Variants of a minibinder against a bacterial thioredoxin-like protein

The starting design was an 81-residue, three-helix minibinder that lay across several loops and neighbouring helices of its target, a bacterial thioredoxin-like fold domain-containing protein. All structures and binding changes here were computed, not measured.

Target sequence: MKLIQVLGPGCAKCQALLKNAEEAVKQLGMDAHIEKVSDINMITSFGVMMTPALVVDGELKLQGKVATVDEIKRILAS

Starting binder: SNFSEYFSDKLLRKLSKIADKLIAKGVADKSKDEIIEEARKRVIKEAGEDADDDDDEDDYEYRMKIYKSIYEIIKDKKANQ

Structure prediction before any mutation:
Amino acid sequence: MKLIQVLGPGCAKCQALLKNAEEAVKQLGMDAHIEKVSDINMITSFGVMMTPALVVDGELKLQGKVATVDEIKRILAS
Amino acid sequence: SNFSEYFSDKLLRKLSKIADKLIAKGVADKSKDEIIEEARKRVIKEAGEDADDDDDEDDYEYRMKIYKSIYEIIKDKKANQ
Repeated sequence: MKLIQVLGPGCAKCQALLKNAEEAVKQLGMDAHIEKVSDINMITSFGVMMTPALVVDGELKLQGKVATVDEIKRILAS
Repeated sequence: SNFSEYFSDKLLRKLSKIADKLIAKGVADKSKDEIIEEARKRVIKEAGEDADDDDDEDDYEYRMKIYKSIYEIIKDKKANQ
């Protein structure tokens, strides 16, 4: 089971990234837990310079944009 | 400094490296507003392709904390030279 974390202070872009991650997981049929991380101390612990950010199994995969469903699917399949 | 109060060591190391690069380019002698703008440009470059404009108010506050922290790191480094 993958752990997918969407990092951000609760902004519109953060919600959009969360929705796209949920859709990517659904389309892949993946066994994953998706959570939103809004705590600033946790966000900085991943070395995030720009929100929203996507963290998969503790690894920062992207930051500073709303990745498309297809981009997230490629990240999760790698 | 007060900017480190909320930032992890991992993040602070990234910001310090950016500060060093800006100092090497002569940015430290510019105005505060100019330094923050150069920090913004560099952070976007380091964050990867397609990093966006700050059009979300909550993301803007986080990003401004990052840029201001880089500014403070630059001032600290120059003060200790």

Binder residues L15 and I66 rested against target M49, while V43, I44 and A47 gathered around target M50. The binder's Y62 reached across target I40, I43, T44, V48, M49 and T51. On one flank, binder residues Y6 to K14 followed target T44 to G47; on the other, an acidic binder loop faced target K13 and K65. This design was the first reference, and each mutation was made on the reference then current.

F3→Y left predicted binding essentially unchanged and was not kept. Neither ring held a steady contact with the target from this loop position, so the added hydroxyl apparently had little to act on.

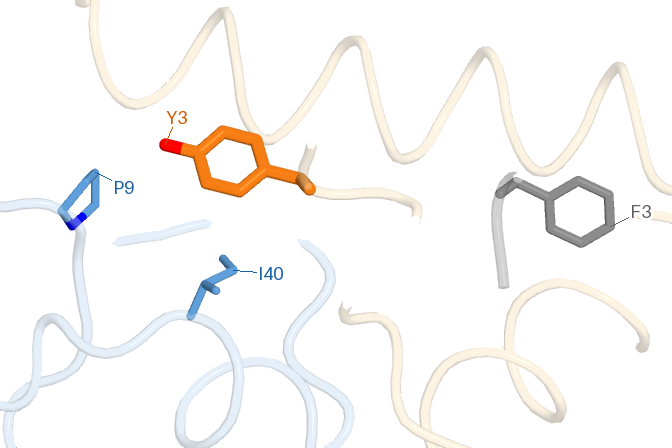
F3→Y near target P9 and I40, with the old binder overlaid on the new pose (old side chain gray, new one orange, target residues blue). Throughout, dashed lines are the polar contacts of just the one model drawn; the discussion ignores those that don't recur across predictions.

S8→H/L11→D ranked far lower. S8 had hydrogen-bonded with target T44, and L11, in the first helix, had lain against target T44 and G47. The mutant could not be placed reliably, so its contacts are unknown. Burying a carboxylate or crowding the serine's site could each be costly, but the pair did not separate the two.

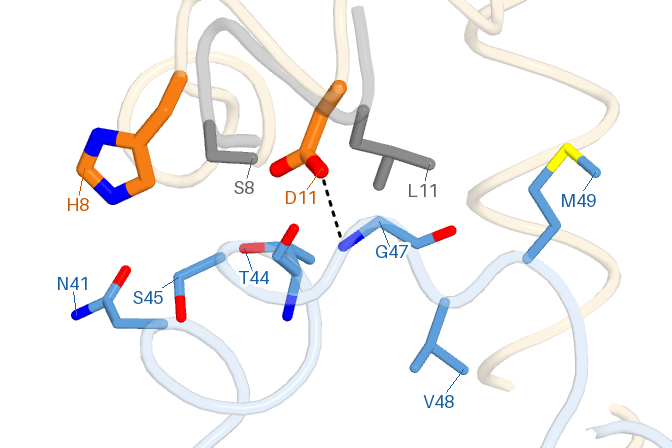
S8→H/L11→D beside target T44, S45, G47 and M49.

F3→Y/I66→V outperformed the start in silico and became the reference. Y3 still had no lasting contact, and V66, in the third helix, touched target M49 as isoleucine had. Since F3→Y alone was neutral, the valine probably supplied the gain. A smaller branched side chain may fit better there, though the contacts showed no difference.

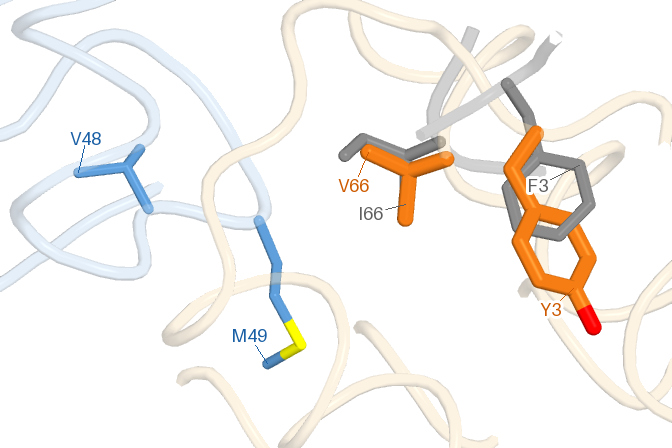
F3→Y/I66→V, shown with target V48 and M49.

D52→E ranked level with the reference and was dropped. This loop residue lost its salt bridge to target K13 and its packing against target K65, but kept its main-chain hydrogen bond to target G64, which either side chain allows. A new contact between binder A51 and target M50 may have offset the losses.

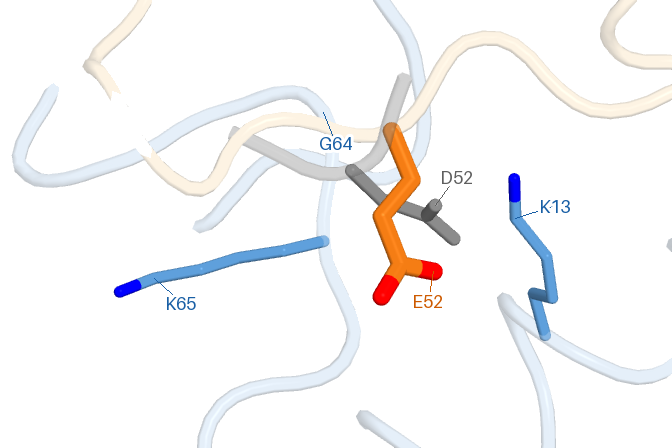
D52→E among target K13, G64 and K65.

With L11→F, predicted binding was weaker. The ring kept leucine's contacts with target T44, G47 and M49 and added V48, but binder S8 lost its hydrogen bonds and packing with target T44. The extra bulk seemingly gained surface at the expense of the neighbouring loop.

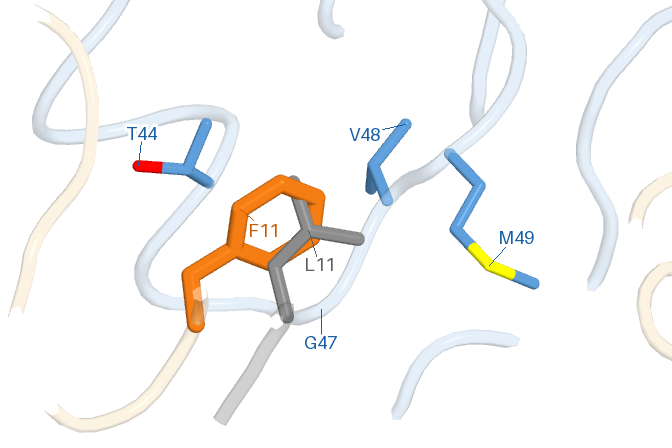
L11→F against target T44, G47, V48 and M49.

K14→H/A47→W was predicted to destabilize the complex greatly. K14 had hydrogen-bonded to the backbone of target G47, which histidine only grazed. In the second helix, A47 had sat against target M50 and Q63, whereas tryptophan met target M49, L60 and Q63. Binder I44 also left target M50, and binder D50 lost its salt bridge to target K65. Either the shorter donor or the bulky ring could have been responsible.

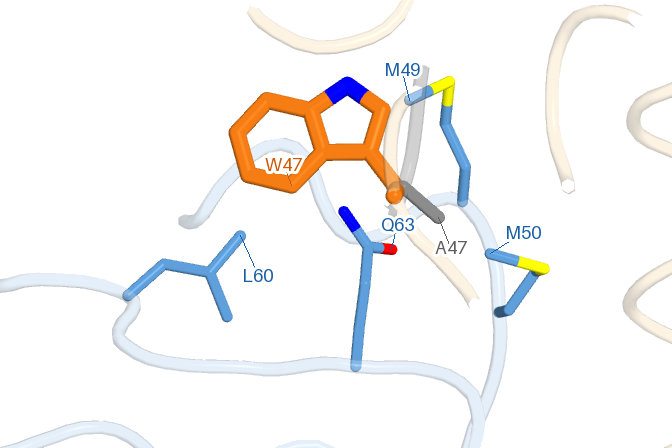
A47→W with target M49, M50, L60 and Q63.

L11→M underperformed in silico. Like phenylalanine, methionine added target V48 to leucine's contacts, and this time binder Y62 stopped packing against that valine. A longer reach from position 11 appeared to disturb nearby interactions, so leucine stayed.

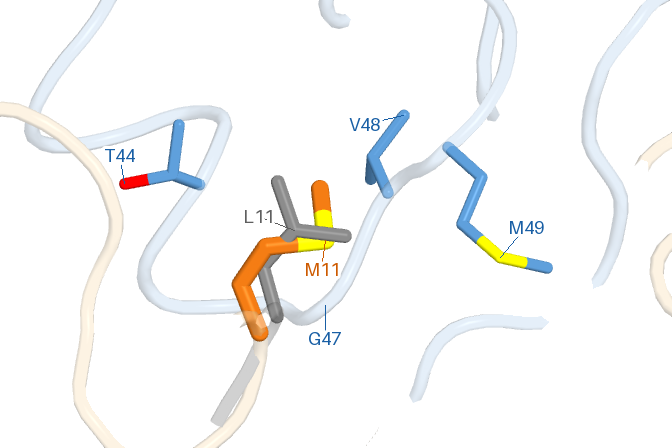
L11→M against target T44, G47, V48 and M49.

Y62→V sharply reduced predicted binding. From the third helix, tyrosine had touched six target residues and hydrogen-bonded to the backbone of target V48. No dependable pose emerged with valine, which is presumably too short to cover that surface and has no hydroxyl.

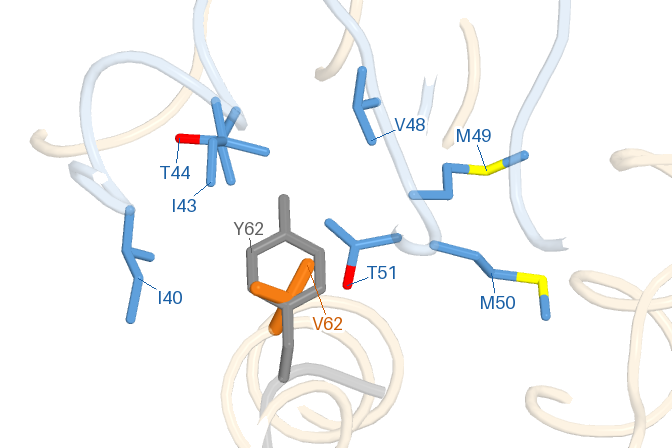
Y62→V amid target I40, I43, T44, V48, M49 and T51.

D59→L made no appreciable difference to predicted binding and was not retained. Aspartate, in the third helix, had hydrogen-bonded to target T51; leucine instead nestled against target C11, K13, T51 and P52. Broader packing seemed to repay the lost bond about evenly.

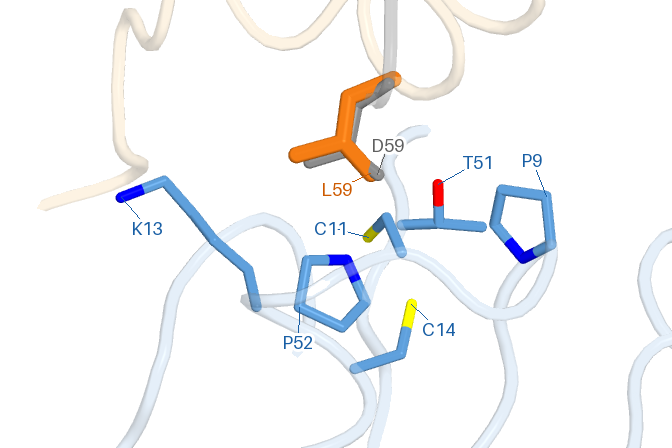
D59→L near target C11, K13, T51 and P52.

D53→E ranked higher and became the reference. Neither side chain engaged the target steadily from the acidic loop, so any effect was probably indirect. Elsewhere, binder S8 and D56 gained hydrogen bonds to the backbones of target S45 and A12 respectively, and binder A51 met target M50.

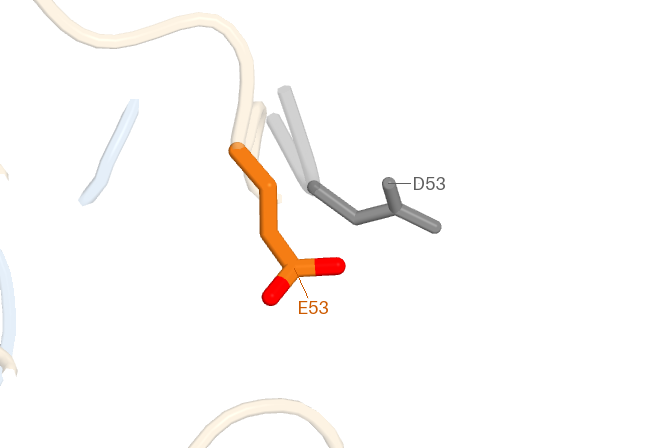
D53→E, with no target residue close enough to draw.

Predicted binding was much weaker for E46→D/Y62→I. Position 46, in the second helix, merely brushed target M49 before and after. Isoleucine lost tyrosine's bond to target V48 and only skimmed target I40, M49 and T51, while binder S8 lost contacts with target T44 and S45. Given the valine result, the missing tyrosine was the likelier cause, though it was not isolated here.

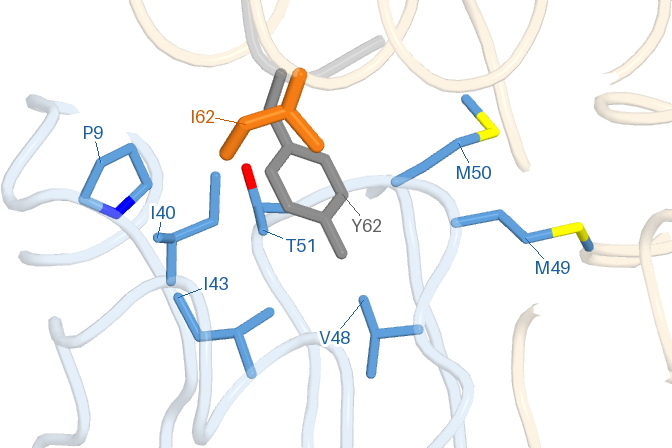
Y62→I facing target I40, V48, M49 and T51.

D50→N/V66→I ranked lower. Asparagine still lay against target K65 but could not keep aspartate's salt bridge, although it also removed a like charge near target E71. Position 66 touched target M49 either way. Losing the ion pair and undoing the earlier valine mutation could both have contributed.

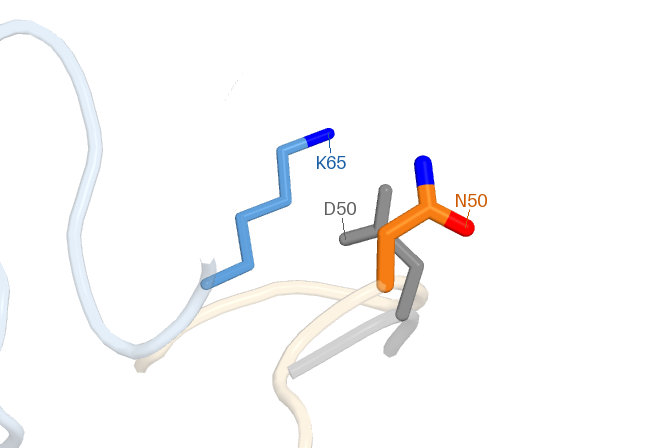
D50→N beside target K65.

D58→E/K65→A improved predicted binding, and both third-helix mutations were carried into the new reference. Glutamate rested on target P9 as aspartate had, and binder position 65 had no persistent contact in either form. Binder Y3 and Y6 now reached target I40 in place of Y62, and the backbone of binder D52 bonded to target K13, while binder S8 let go of target S45. The binder may have settled differently, but neither mutation could be credited alone.

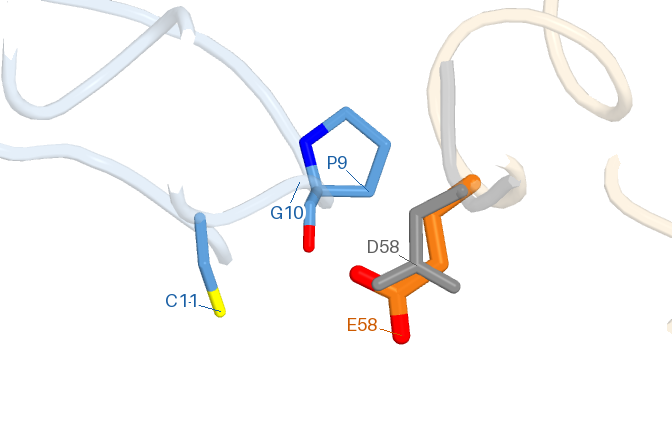
D58→E next to target P9, G10 and C11.

K14→Q/Y62→R underperformed heavily in silico. Glutamine lost the bond to target G47 and scarcely reached target M49. Arginine hydrogen-bonded to target T51 and the M49 backbone, but gave up tyrosine's packing on target I43, T44, V48 and M49. New polar bonds evidently did not cover the combined losses, perhaps because a charged group suits this largely nonpolar patch poorly.

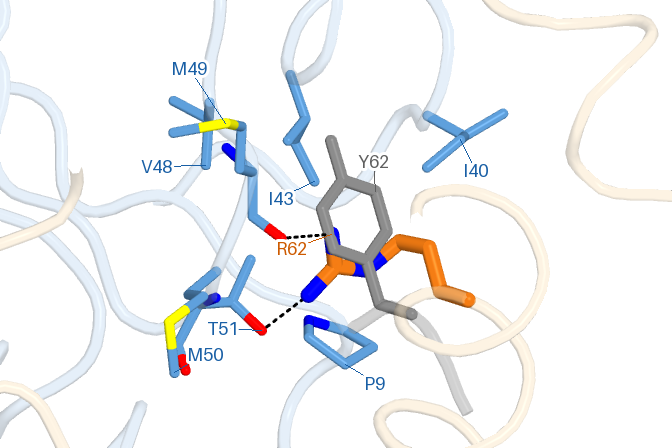
Y62→R among target I40, I43, V48, M49 and T51.

D56→Q was predicted to destabilize the complex. This loop aspartate had hydrogen-bonded to the backbone of target C11 and A12, whereas glutamine hardly touched A12. Exposed amides at the start of a helix favor a short, negatively charged acceptor, which plausibly explains the preference. Binder D55 also lost its salt bridge to target K13, and binder R63 brought a positive charge near that lysine.

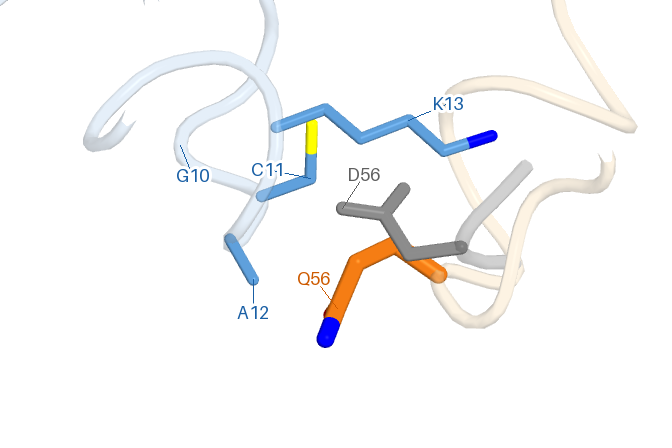
D56→Q by target G10, C11, A12 and K13.

L11→F/E46→N reduced predicted binding. Phenylalanine again added target V48, and asparagine made fuller contact with target M49 than glutamate had, but binder Y6 and S8 lost their hydrogen bonds to target T44. The resemblance to L11→F alone suggested that the ring was again displacing the loop.

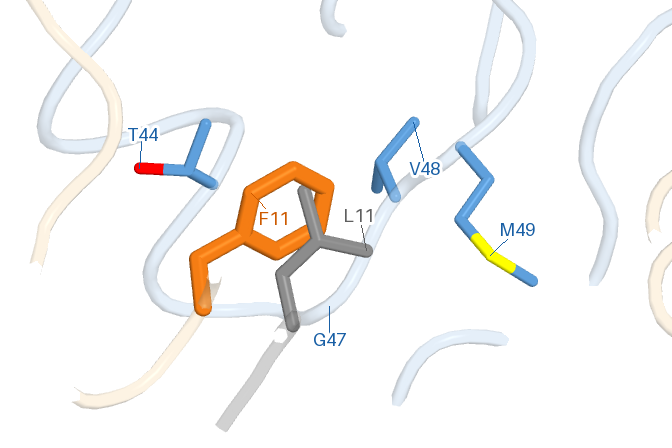
L11→F with target T44, G47, V48 and M49.

The reversal E53→D ranked about the same, so the reference kept glutamate. Neither residue had a stable target contact. Binder Y62 regained target I40, while binder I44 and A47 left target M50 and binder D50 lost its bridge to target K65. These shifts did not explain the tie, which suggested that glutamate's earlier advantage depended on context or was not robust.

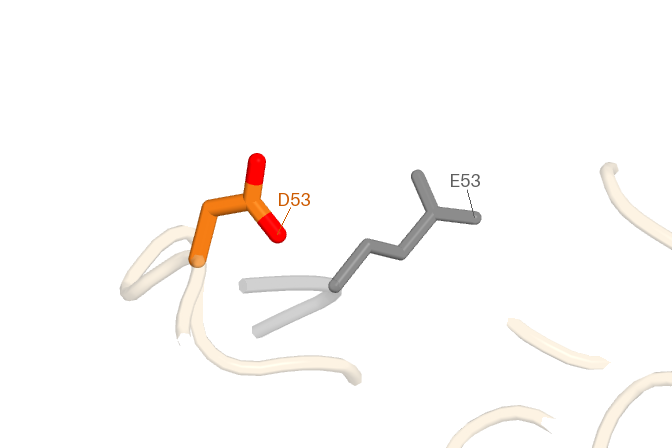
E53→D with the old binder overlaid on the new pose and no target residue near enough to draw.

The best design overall carried F3→Y/D53→E/D58→E/K65→A/I66→V. It ranked far higher than the start, and its interface was predicted with confidence.

Final binder: SNYSEYFSDKLLRKLSKIADKLIAKGVADKSKDEIIEEARKRVIKEAGEDADEDDDEEDYEYRMAVYKSIYEIIKDKKANQ

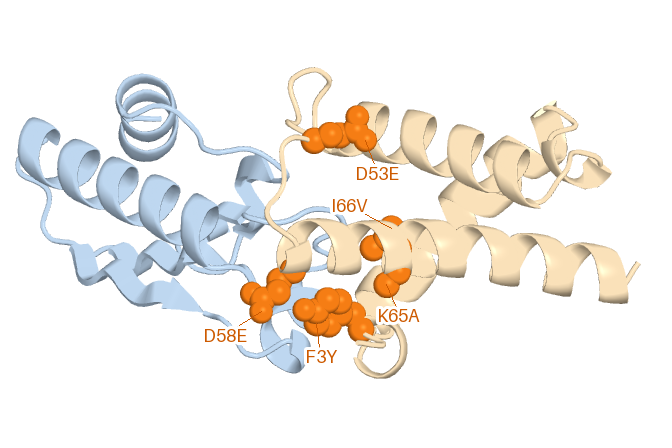
The whole final complex, with the target pale blue, the binder pale orange and side chains that differ from the start as orange spheres.

For this target, the predictions favored tyrosine at binder position 62, covering the patch from target I43 to T51 and bonding to the V48 backbone. Every design that replaced it ranked far lower. Around target M49 and M50 they favored modest aliphatic side chains: leucine at binder position 11, probably valine at 66 and, less certainly, alanine at 47. Phenylalanine or methionine at 11 touched more of the target yet ranked lower.

On the flanks, the favored designs bonded to the target backbone through binder S8, K14 and D56, although only D56 was tested alone, and set acidic loop residues opposite target K13 and K65. Binder positions 3, 52 and 59 tolerated the replacements tried. The predictions argued against losing the central ring, neutralizing D56, or adding bulk or charge beside the hydrogen bonds to target T44.